An aspartate on one of the target's helices marks this site, a negative charge beside a largely nonpolar patch and an exposed strand edge. The target is ribosomal RNA small subunit methyltransferase J from Pseudomonadota, and the binder is an 87-residue miniprotein. All structures and binding effects here are computed predictions, and none is an experimental finding.

Target sequence: MANRYQLVATPNRLELQDSLDPKVGAVYVDFVEGKARHRLLFGGGKGQDLAKAIGLHKLKTPQVLDATAGLGREAFVLASLGCQVTLLERSPIVHALLADGLQRAAATHEAQLTSIISRMHLQHDDALSWLASPNFTPDVVYLDPMFPERQKSALVQKDMRFLQELVGDDPDAGELLDLARRVAKHRVTVKRPRLAPELADLKPAFVISGKAVRYDVYLPYHF

Starting binder: MKVESKPVITKKFEIISENPKEELSKEVEKFVELYNFLREKGDVNAVFKFSEPEKEGKKKKITVVIEIEALKELEKEVLEKMSKFRK

Backbone model:
Amino acid sequence: MANRYQLVATPNRLELQDSLDPKVGAVYVDFVEGKARHRLLFGGGKGQDLAKAIGLHKLKTPQVLDATAGLGREAFVLASLGCQVTLLERSPIVHALLADGLQRAAATHEAQLTSIISRMHLQHDDALSWLASPNFTPDVVYLDPMFPERQKSALVQKDMRFLQELVGDDPDAGELLDLARRVAKHRVTVKRPRLAPELADLKPAFVISGKAVRYDVYLPYHF
Amino acid sequence: MKVESKPVITKKFEIISENPKEELSKEVEKFVELYNFLREKGDVNAVFKFSEPEKEGKKKKITVVIEIEALKELEKEVLEKMSKFRK
Repeated sequence: MANRYQLVATPNRLELQDSLDPKVGAVYVDFVEGKARHRLLFGGGKGQDLAKAIGLHKLKTPQVLDATAGLGREAFVLASLGCQVTLLERSPIVHALLADGLQRAAATHEAQLTSIISRMHLQHDDALSWLASPNFTPDVVYLDPMFPERQKSALVQKDMRFLQELVGDDPDAGELLDLARRVAKHRVTVKRPRLAPELADLKPAFVISGKAVRYDVYLPYHF
Repeated sequence: MKVESKPVITKKFEIISENPKEELSKEVEKFVELYNFLREKGDVNAVFKFSEPEKEGKKKKITVVIEIEALKELEKEVLEKMSKFRK
């Protein structure tokens, strides 16, 4: 089956499209006019729970490693809260989409937005490899392991299907958590659906529960 | 309107490998470089098309098609950059 996917470069942005399913919208990263920007402008409870889970009340401007950056939505929230965020993304397609979104946001030269983007540092890297030989010691490692949404809408499912097919085989979640706990200075924060089982059946030190999601917080091994 | 010719430059190749995602990554990086070049010129119409991986013995195959629509004066530079993609 040839030419199913296409990475389309337009003057406006880089998009990933499924040419065989026109009902699925294009996948692209948009920090300028997208949902992430809307949250920045109008707030929301998610930021409060995430701030608790990262430990912002105790940590001043923490360095966060977002080991599973994807389309950068959570990293944008973390940066908007003042964190210095290193984003890891191993997929060349997803990395290209995210890099394009960051570049377009920076090009607006809007002070608030560019300040947020200046705290986001994207690397084309594999999380397991990076954590096995870290370049620096992050205060927090943030994990959002792939989470297939239950059937909400065809568009949401199709967007996740693109990412799953591009990423390939899932990394061992236990190995990822184990390495993160060896590396992080203060905590490892794992985003989970509210009712999902604990990652790798490992009990967290504590939990910050929100409405739709929760954050399982683990202490590093050397804490 | 007199239409200024914009040649469509096409390159097609196959990636046949035990790890085609790694080889696809290299070709995507080359496409991103081409995209950045074209964006600086302000006239960007480029598409990187690729297939699902298909089994071929112990290896997997991905077919890639790259299509660039560029102004005639850019044709030489686009062809040079297109030559960097897999044969």

The binder's second strand pairs with the target's strand from Tyr5 to Ala9. Its first helix lies across target Pro92, Ile93 and Ala96, and reaches the aspartate, Asp100, with Tyr35 and Arg39. Each mutant is made from the best design so far and compared with it.

## Mutant 1: position 50

When you put glutamine in place of Phe50 in the binder, predicted affinity falls. The phenylalanine, on the pairing strand, nestles among target Tyr5, Leu16, Ile93 and Leu166. Glutamine keeps the backbone hydrogen bond to Tyr5 but loses the one to Arg4, along with all that nonpolar contact. The likely cost is giving up this packing with nothing to compensate.

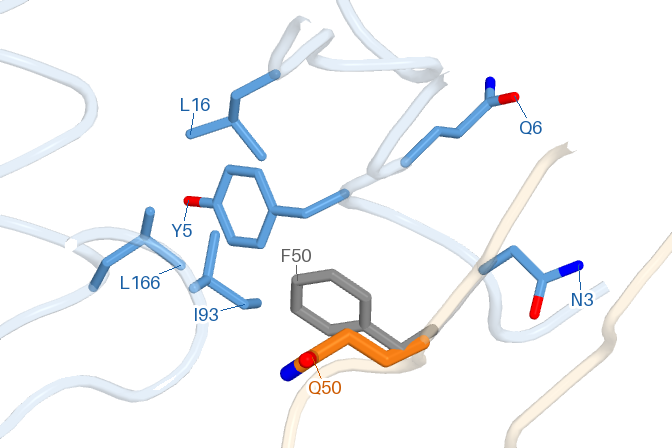
Glutamine (orange) in place of binder Phe50 (gray), with target residues in blue, including Tyr5, Leu16, Ile93 and Leu166. Each close-up shows one of several predicted models, with close polar atoms joined by dashes; some don't hold up in repeat predictions, and the text doesn't count them.

## Mutant 2: positions 31 and 54

With proline in place of Phe31 and phenylalanine in place of Glu54, affinity probably sinks far below that of the best design so far. Phe31, in the first helix, rests against target Leu7, and proline loses that contact. Phe54, on the third strand, settles against target Met1, which the glutamate only grazed. The helix also loses hydrogen bonds to target Asp100 and Gln103. Proline lacks a backbone NH and may distort the helix, though the replacements are not tested separately.

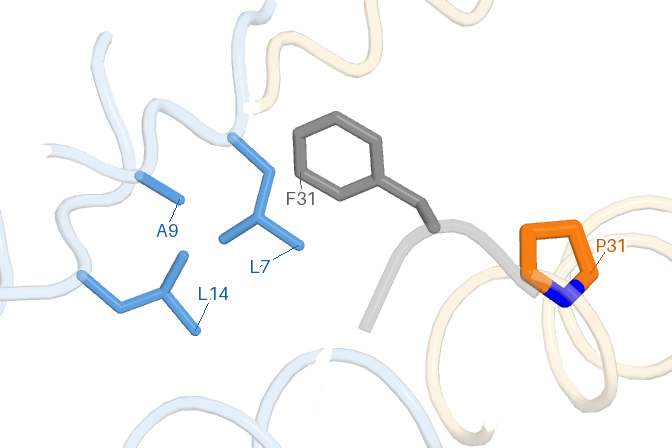
Proline in place of binder Phe31, with target Leu7, Ala9 and Leu14.

## Mutant 3: positions 48 and 49

With histidine in place of Phe48 and phenylalanine in place of Lys49, the binder likely ranks far below the best design so far. Both strand positions keep their contacts, a backbone hydrogen bond from 48 to target Leu7 and packing from 49 against target Asn3 and Gln6. Elsewhere, binder Phe50 and Glu52 loosen their hold on target Arg4, and binder Val28 leaves target Ile93. The strand may sit less well, but the contacts do not single out either replacement.

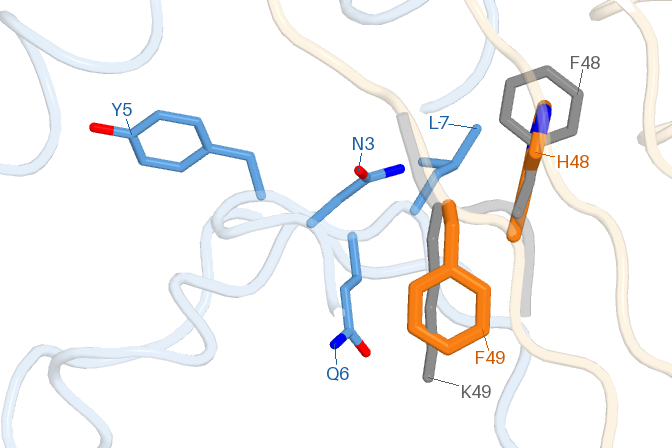
Histidine and phenylalanine in place of binder Phe48 and Lys49, with target Asn3, Tyr5, Gln6 and Leu7.

## Mutant 4: position 50

Predicted binding with tyrosine in place of Phe50 is about the same. The ring still meets target Tyr5 and Ile93, although contact with Leu16 and Leu166 and the backbone bond to Arg4 are gone. Compared with glutamine, tyrosine seems to preserve enough of the packing.

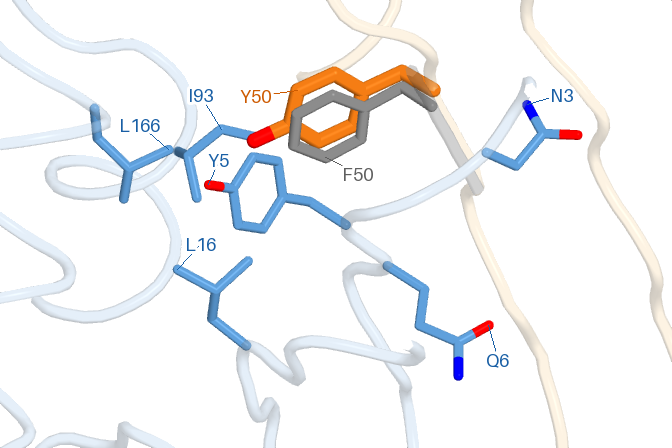
Tyrosine in place of binder Phe50, with target Tyr5, Leu16, Ile93 and Leu166.

## Mutant 5: position 47

The mutant with leucine in place of Val47 is predicted to bind no differently from the best design so far. Valine, on the pairing strand, lies against target Gln6 and Val8, while leucine keeps only Val8. Either aliphatic side chain appears adequate here.

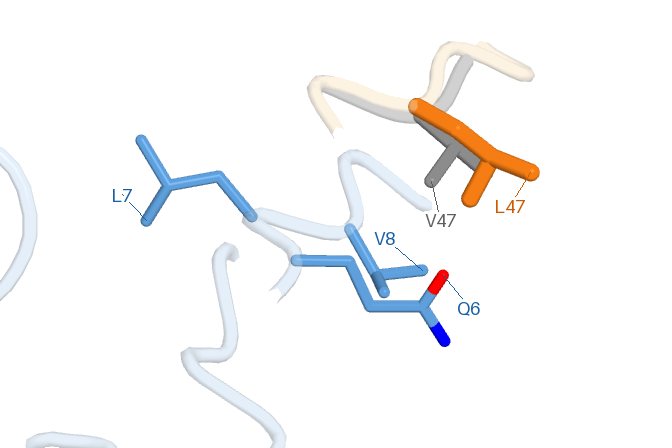
Leucine in place of binder Val47, with target Gln6, Leu7 and Val8.

## Mutant 6: position 31

When you put isoleucine in place of Phe31, modelled affinity drops. Isoleucine makes no lasting contact with the target, and binder Phe48 now meets target Leu7 instead. As with proline, the ring's contact is lost, which suggests that this helix position needs reach as well as nonpolar character.

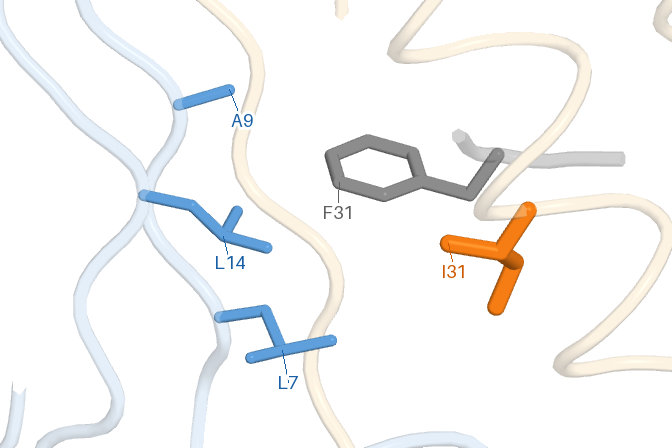
Isoleucine in place of binder Phe31, with target Leu7, Ala9 and Leu14.

## Mutant 7: position 52

With phenylalanine in place of Glu52, affinity probably stays level. This loop glutamate forms a salt bridge with target Arg4, whereas the ring leans on target Tyr5 and Glu165. Binder Val28 also picks up target Leu7. New packing may offset the lost charge pair, or the exposed salt bridge may be worth little.

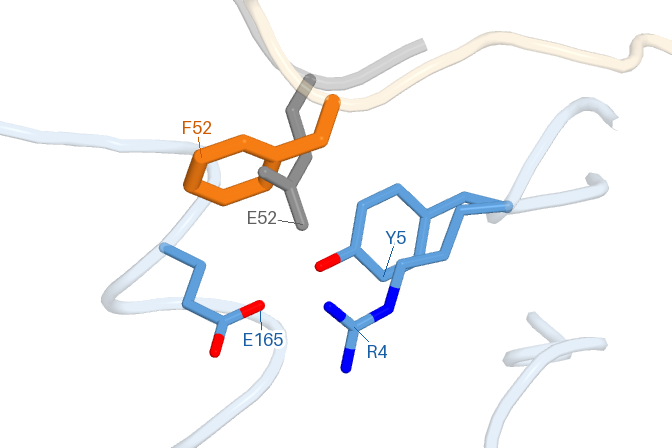
Phenylalanine in place of binder Glu52, with target Arg4, Tyr5 and Glu165.

## Mutant 8: positions 45 and 49

With isoleucine in place of Asn45 and threonine in place of Lys49, the binder likely ranks alongside the best design so far. Position 45, early in the pairing strand, only skims the target either way. Threonine keeps the lysine's contacts with target Asn3 and Gln6 and adds a hydrogen bond to Gln6, while binder Tyr35 gains one to the backbone of target Thr10. Extra hydrogen bonds need not help, perhaps because they only replace bonds to water.

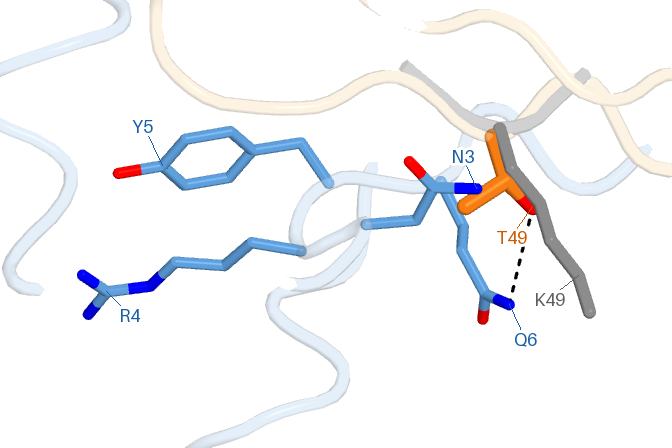
Threonine in place of binder Lys49, with target Asn3, Arg4, Tyr5 and Gln6.

## Mutant 9: positions 49 and 52

Binding with tyrosine in place of Lys49 and arginine in place of Glu52 is expected to be weaker. Tyrosine keeps the contacts with target Asn3 and Gln6. Arginine turns the salt bridge with target Arg4 into a meeting of positive charges. Repulsion is a plausible cause, but both mutants with a ring at 49 fare badly, so the tyrosine may contribute.

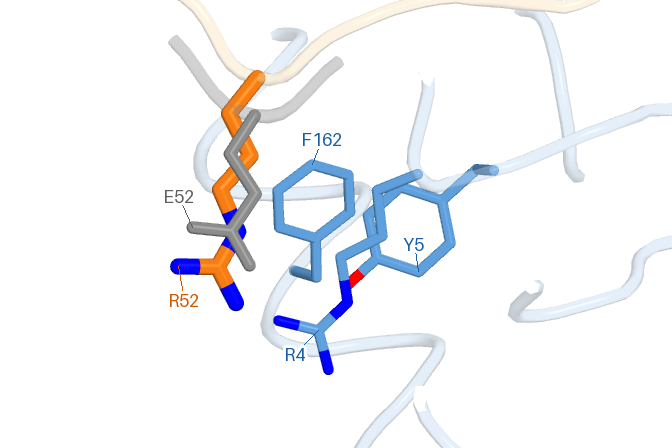
Arginine in place of binder Glu52, with target Arg4, Tyr5 and Phe162.

## Mutant 10: position 54

The mutant with glutamine in place of Glu54 is computed to bind about as well as the best design so far. The faint contact with target Met1 disappears, as does the hydrogen bond from binder Arg39 to target Gln103. Neither seems to carry much weight.

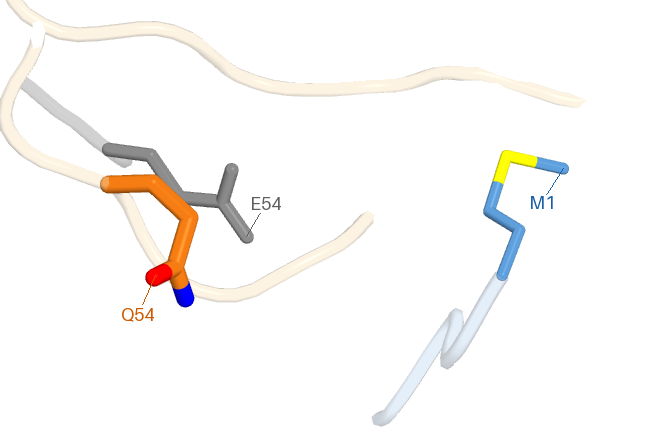
Glutamine in place of binder Glu54, with target Met1.

## Mutant 11: positions 21 and 52

When you put glutamate in place of Lys21 and tyrosine in place of Glu52, predicted affinity holds. Lys21, in the first helix, brushes target Leu166 to Gly168, and glutamate stays clear of them. Tyr52 trades target Arg4 for Tyr5, again suggesting that the salt bridge is dispensable. Binder Tyr35 lets go of target Leu14 and Asp100 and bonds to the Thr10 backbone instead.

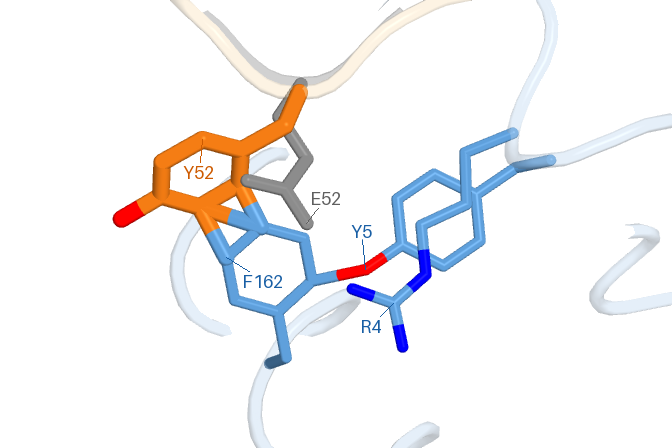
Tyrosine in place of binder Glu52, with target Arg4, Tyr5 and Phe162.

## Mutant 12: positions 24 and 50

With tyrosine in place of Leu24 and glutamate in place of Phe50, affinity probably rises above that of the best design so far. Leu24, in the first helix, has no stable target contact, but tyrosine reaches target Pro92 and Ile93, a nonpolar surface that suits a ring. Glu50 abandons the phenylalanine's packing, and its backbone bonds to target Asn3 instead of Arg4 and Tyr5. Binder Glu52 also loses target Arg4.

Since glutamine at 50 was unfavorable alone, Tyr24 may be compensating by covering Ile93 from the helix. No mutant isolates either replacement, however, and both are carried forward.

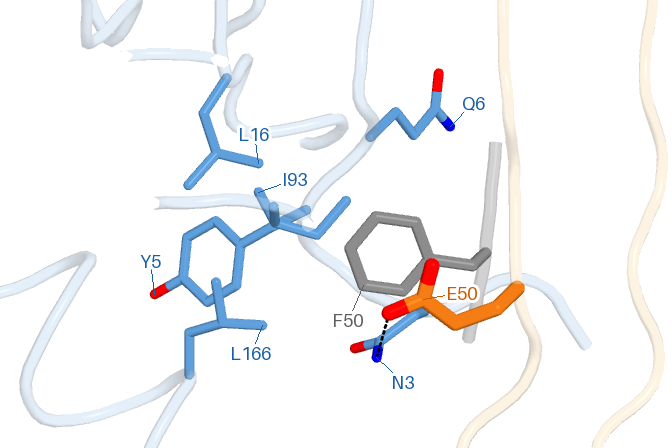
Glutamate in place of binder Phe50, with target Asn3, Tyr5, Leu16, Ile93 and Leu166.

## Mutant 13: position 35

With arginine in place of Tyr35, the binder likely ranks above the best design so far. In that design the tyrosine touches target Ala9 and Leu14 but no longer bonds to Asp100. Arginine keeps Ala9 and forms a salt bridge with Asp100, while binder Asp43 gains contact with target Pro11. A long nonpolar stem with a positive tip plausibly suits this border between nonpolar and acidic surface. Arg35 is carried forward.

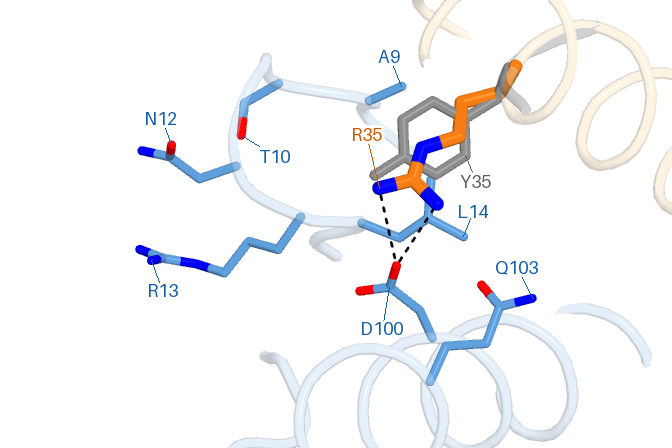
Arginine in place of binder Tyr35, with target Ala9, Leu14, Asp100 and Gln103.

## Mutant 14: position 44

Predicted binding with alanine in place of Val44 is much weaker. Either residue, in the loop before the pairing strand, makes only glancing contact with target Ala9, Thr10 and Pro11, so direct contacts do not explain the drop. Binder Asp43 loses target Pro11, and binder Glu52 loses a backbone bond to target Met1. Valine may help hold the loop and strand in position.

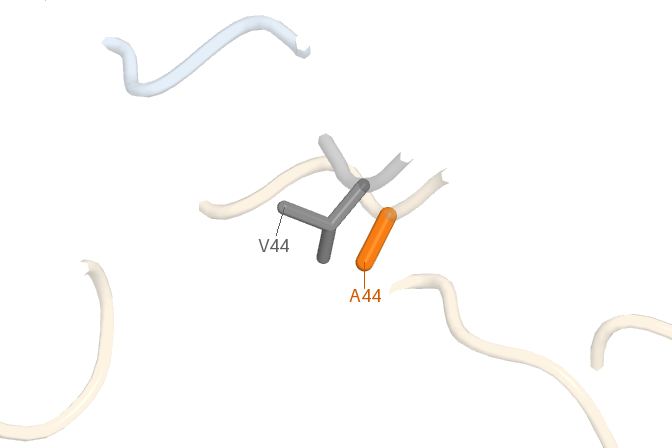
Alanine in place of binder Val44, with no target residue near enough to be drawn.

## Mutant 15: position 60

The mutant with isoleucine in place of Lys60 is expected to match the best design so far. On the fourth strand, isoleucine reaches target Leu166, which lysine does not hold, but binder Tyr24 slips off target Ile93. The gain and loss may cancel.

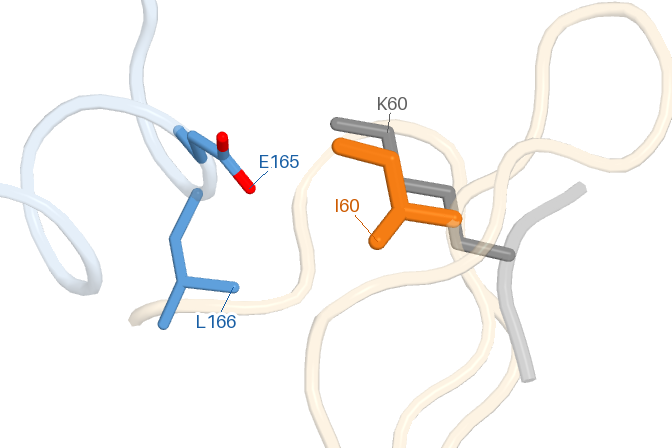
Isoleucine in place of binder Lys60, with target Glu165 and Leu166.

## Mutant 16: positions 25 and 43

When you put aspartate in place of Ser25 and glutamate in place of Asp43, modelled affinity is essentially unchanged. Helix position 25 still meets target Pro92, and loop position 43 still meets target Pro11. Elsewhere, contacts shuffle without apparent net benefit: binder Glu29 and Val32 gain target His124 and Ala96, while binder Tyr24 loses Pro92 and backbone bonds to target Met1 and Asn3 disappear.

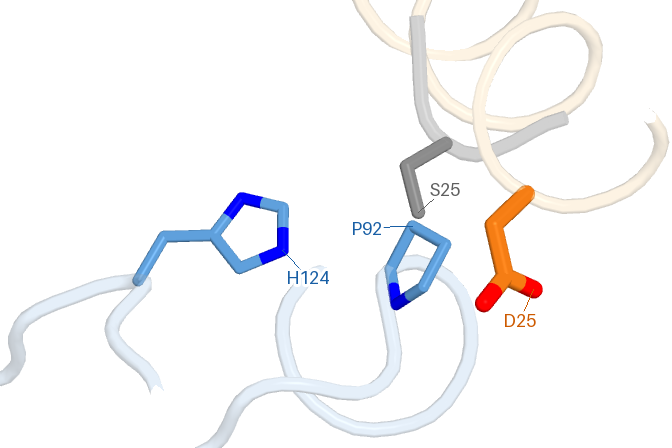
Aspartate in place of binder Ser25, with target Pro92 and His124.

## Mutant 17: position 46

With leucine in place of Ala46, affinity probably dips below that of the best design so far. This strand residue keeps its backbone hydrogen bond to target Ala9 and adds side-chain contact with it. The contacts do not account for the loss, though a larger side chain may crowd the pairing.

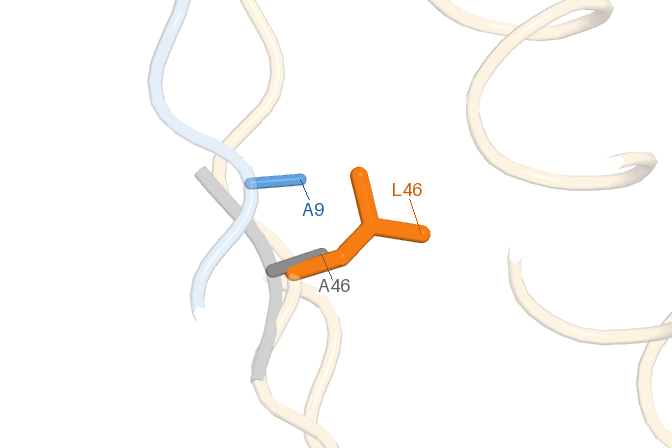
Leucine in place of binder Ala46, with target Ala9.

## What the target wants

The best design overall is mutant 13, which carries Tyr24, Arg35 and Glu50 and is predicted to bind far better than the starting binder.

Final binder: MKVESKPVITKKFEIISENPKEEYSKEVEKFVELRNFLREKGDVNAVFKESEPEKEGKKKKITVVIEIEALKELEKEVLEKMSKFRK

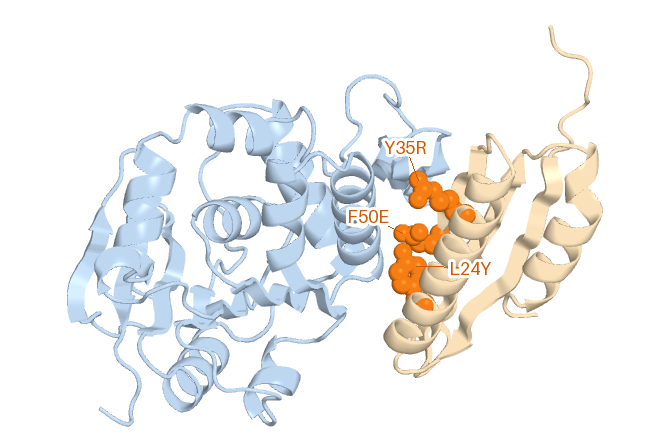
The final complex, with the target pale blue, the binder pale orange and side chains that differ from the start as orange spheres.

The predictions favor a binder strand that pairs with the target's edge, with backbone bonds from positions 46, 48 and 50 to target Ala9, Leu7 and Asn3. Along it, they favor small alanine at 46, an aliphatic residue at 47 and valine just before it at 44. On the helix, they favor phenylalanine at 31 against target Leu7, Val28 and Tyr24 over target Pro92 and Ile93, and arginines at 35 and 39 facing target Asp100. Tyr24 and Glu50 are supported only as a pair; without Tyr24, an aromatic ring at 50 does better than glutamine.

The predictions argue against shrinking 31 or 44, enlarging 46, and introducing proline into the helix. Histidine at 48, rings at 49 and a positive charge at 52 near target Arg4 also look risky, though each appears only alongside another replacement.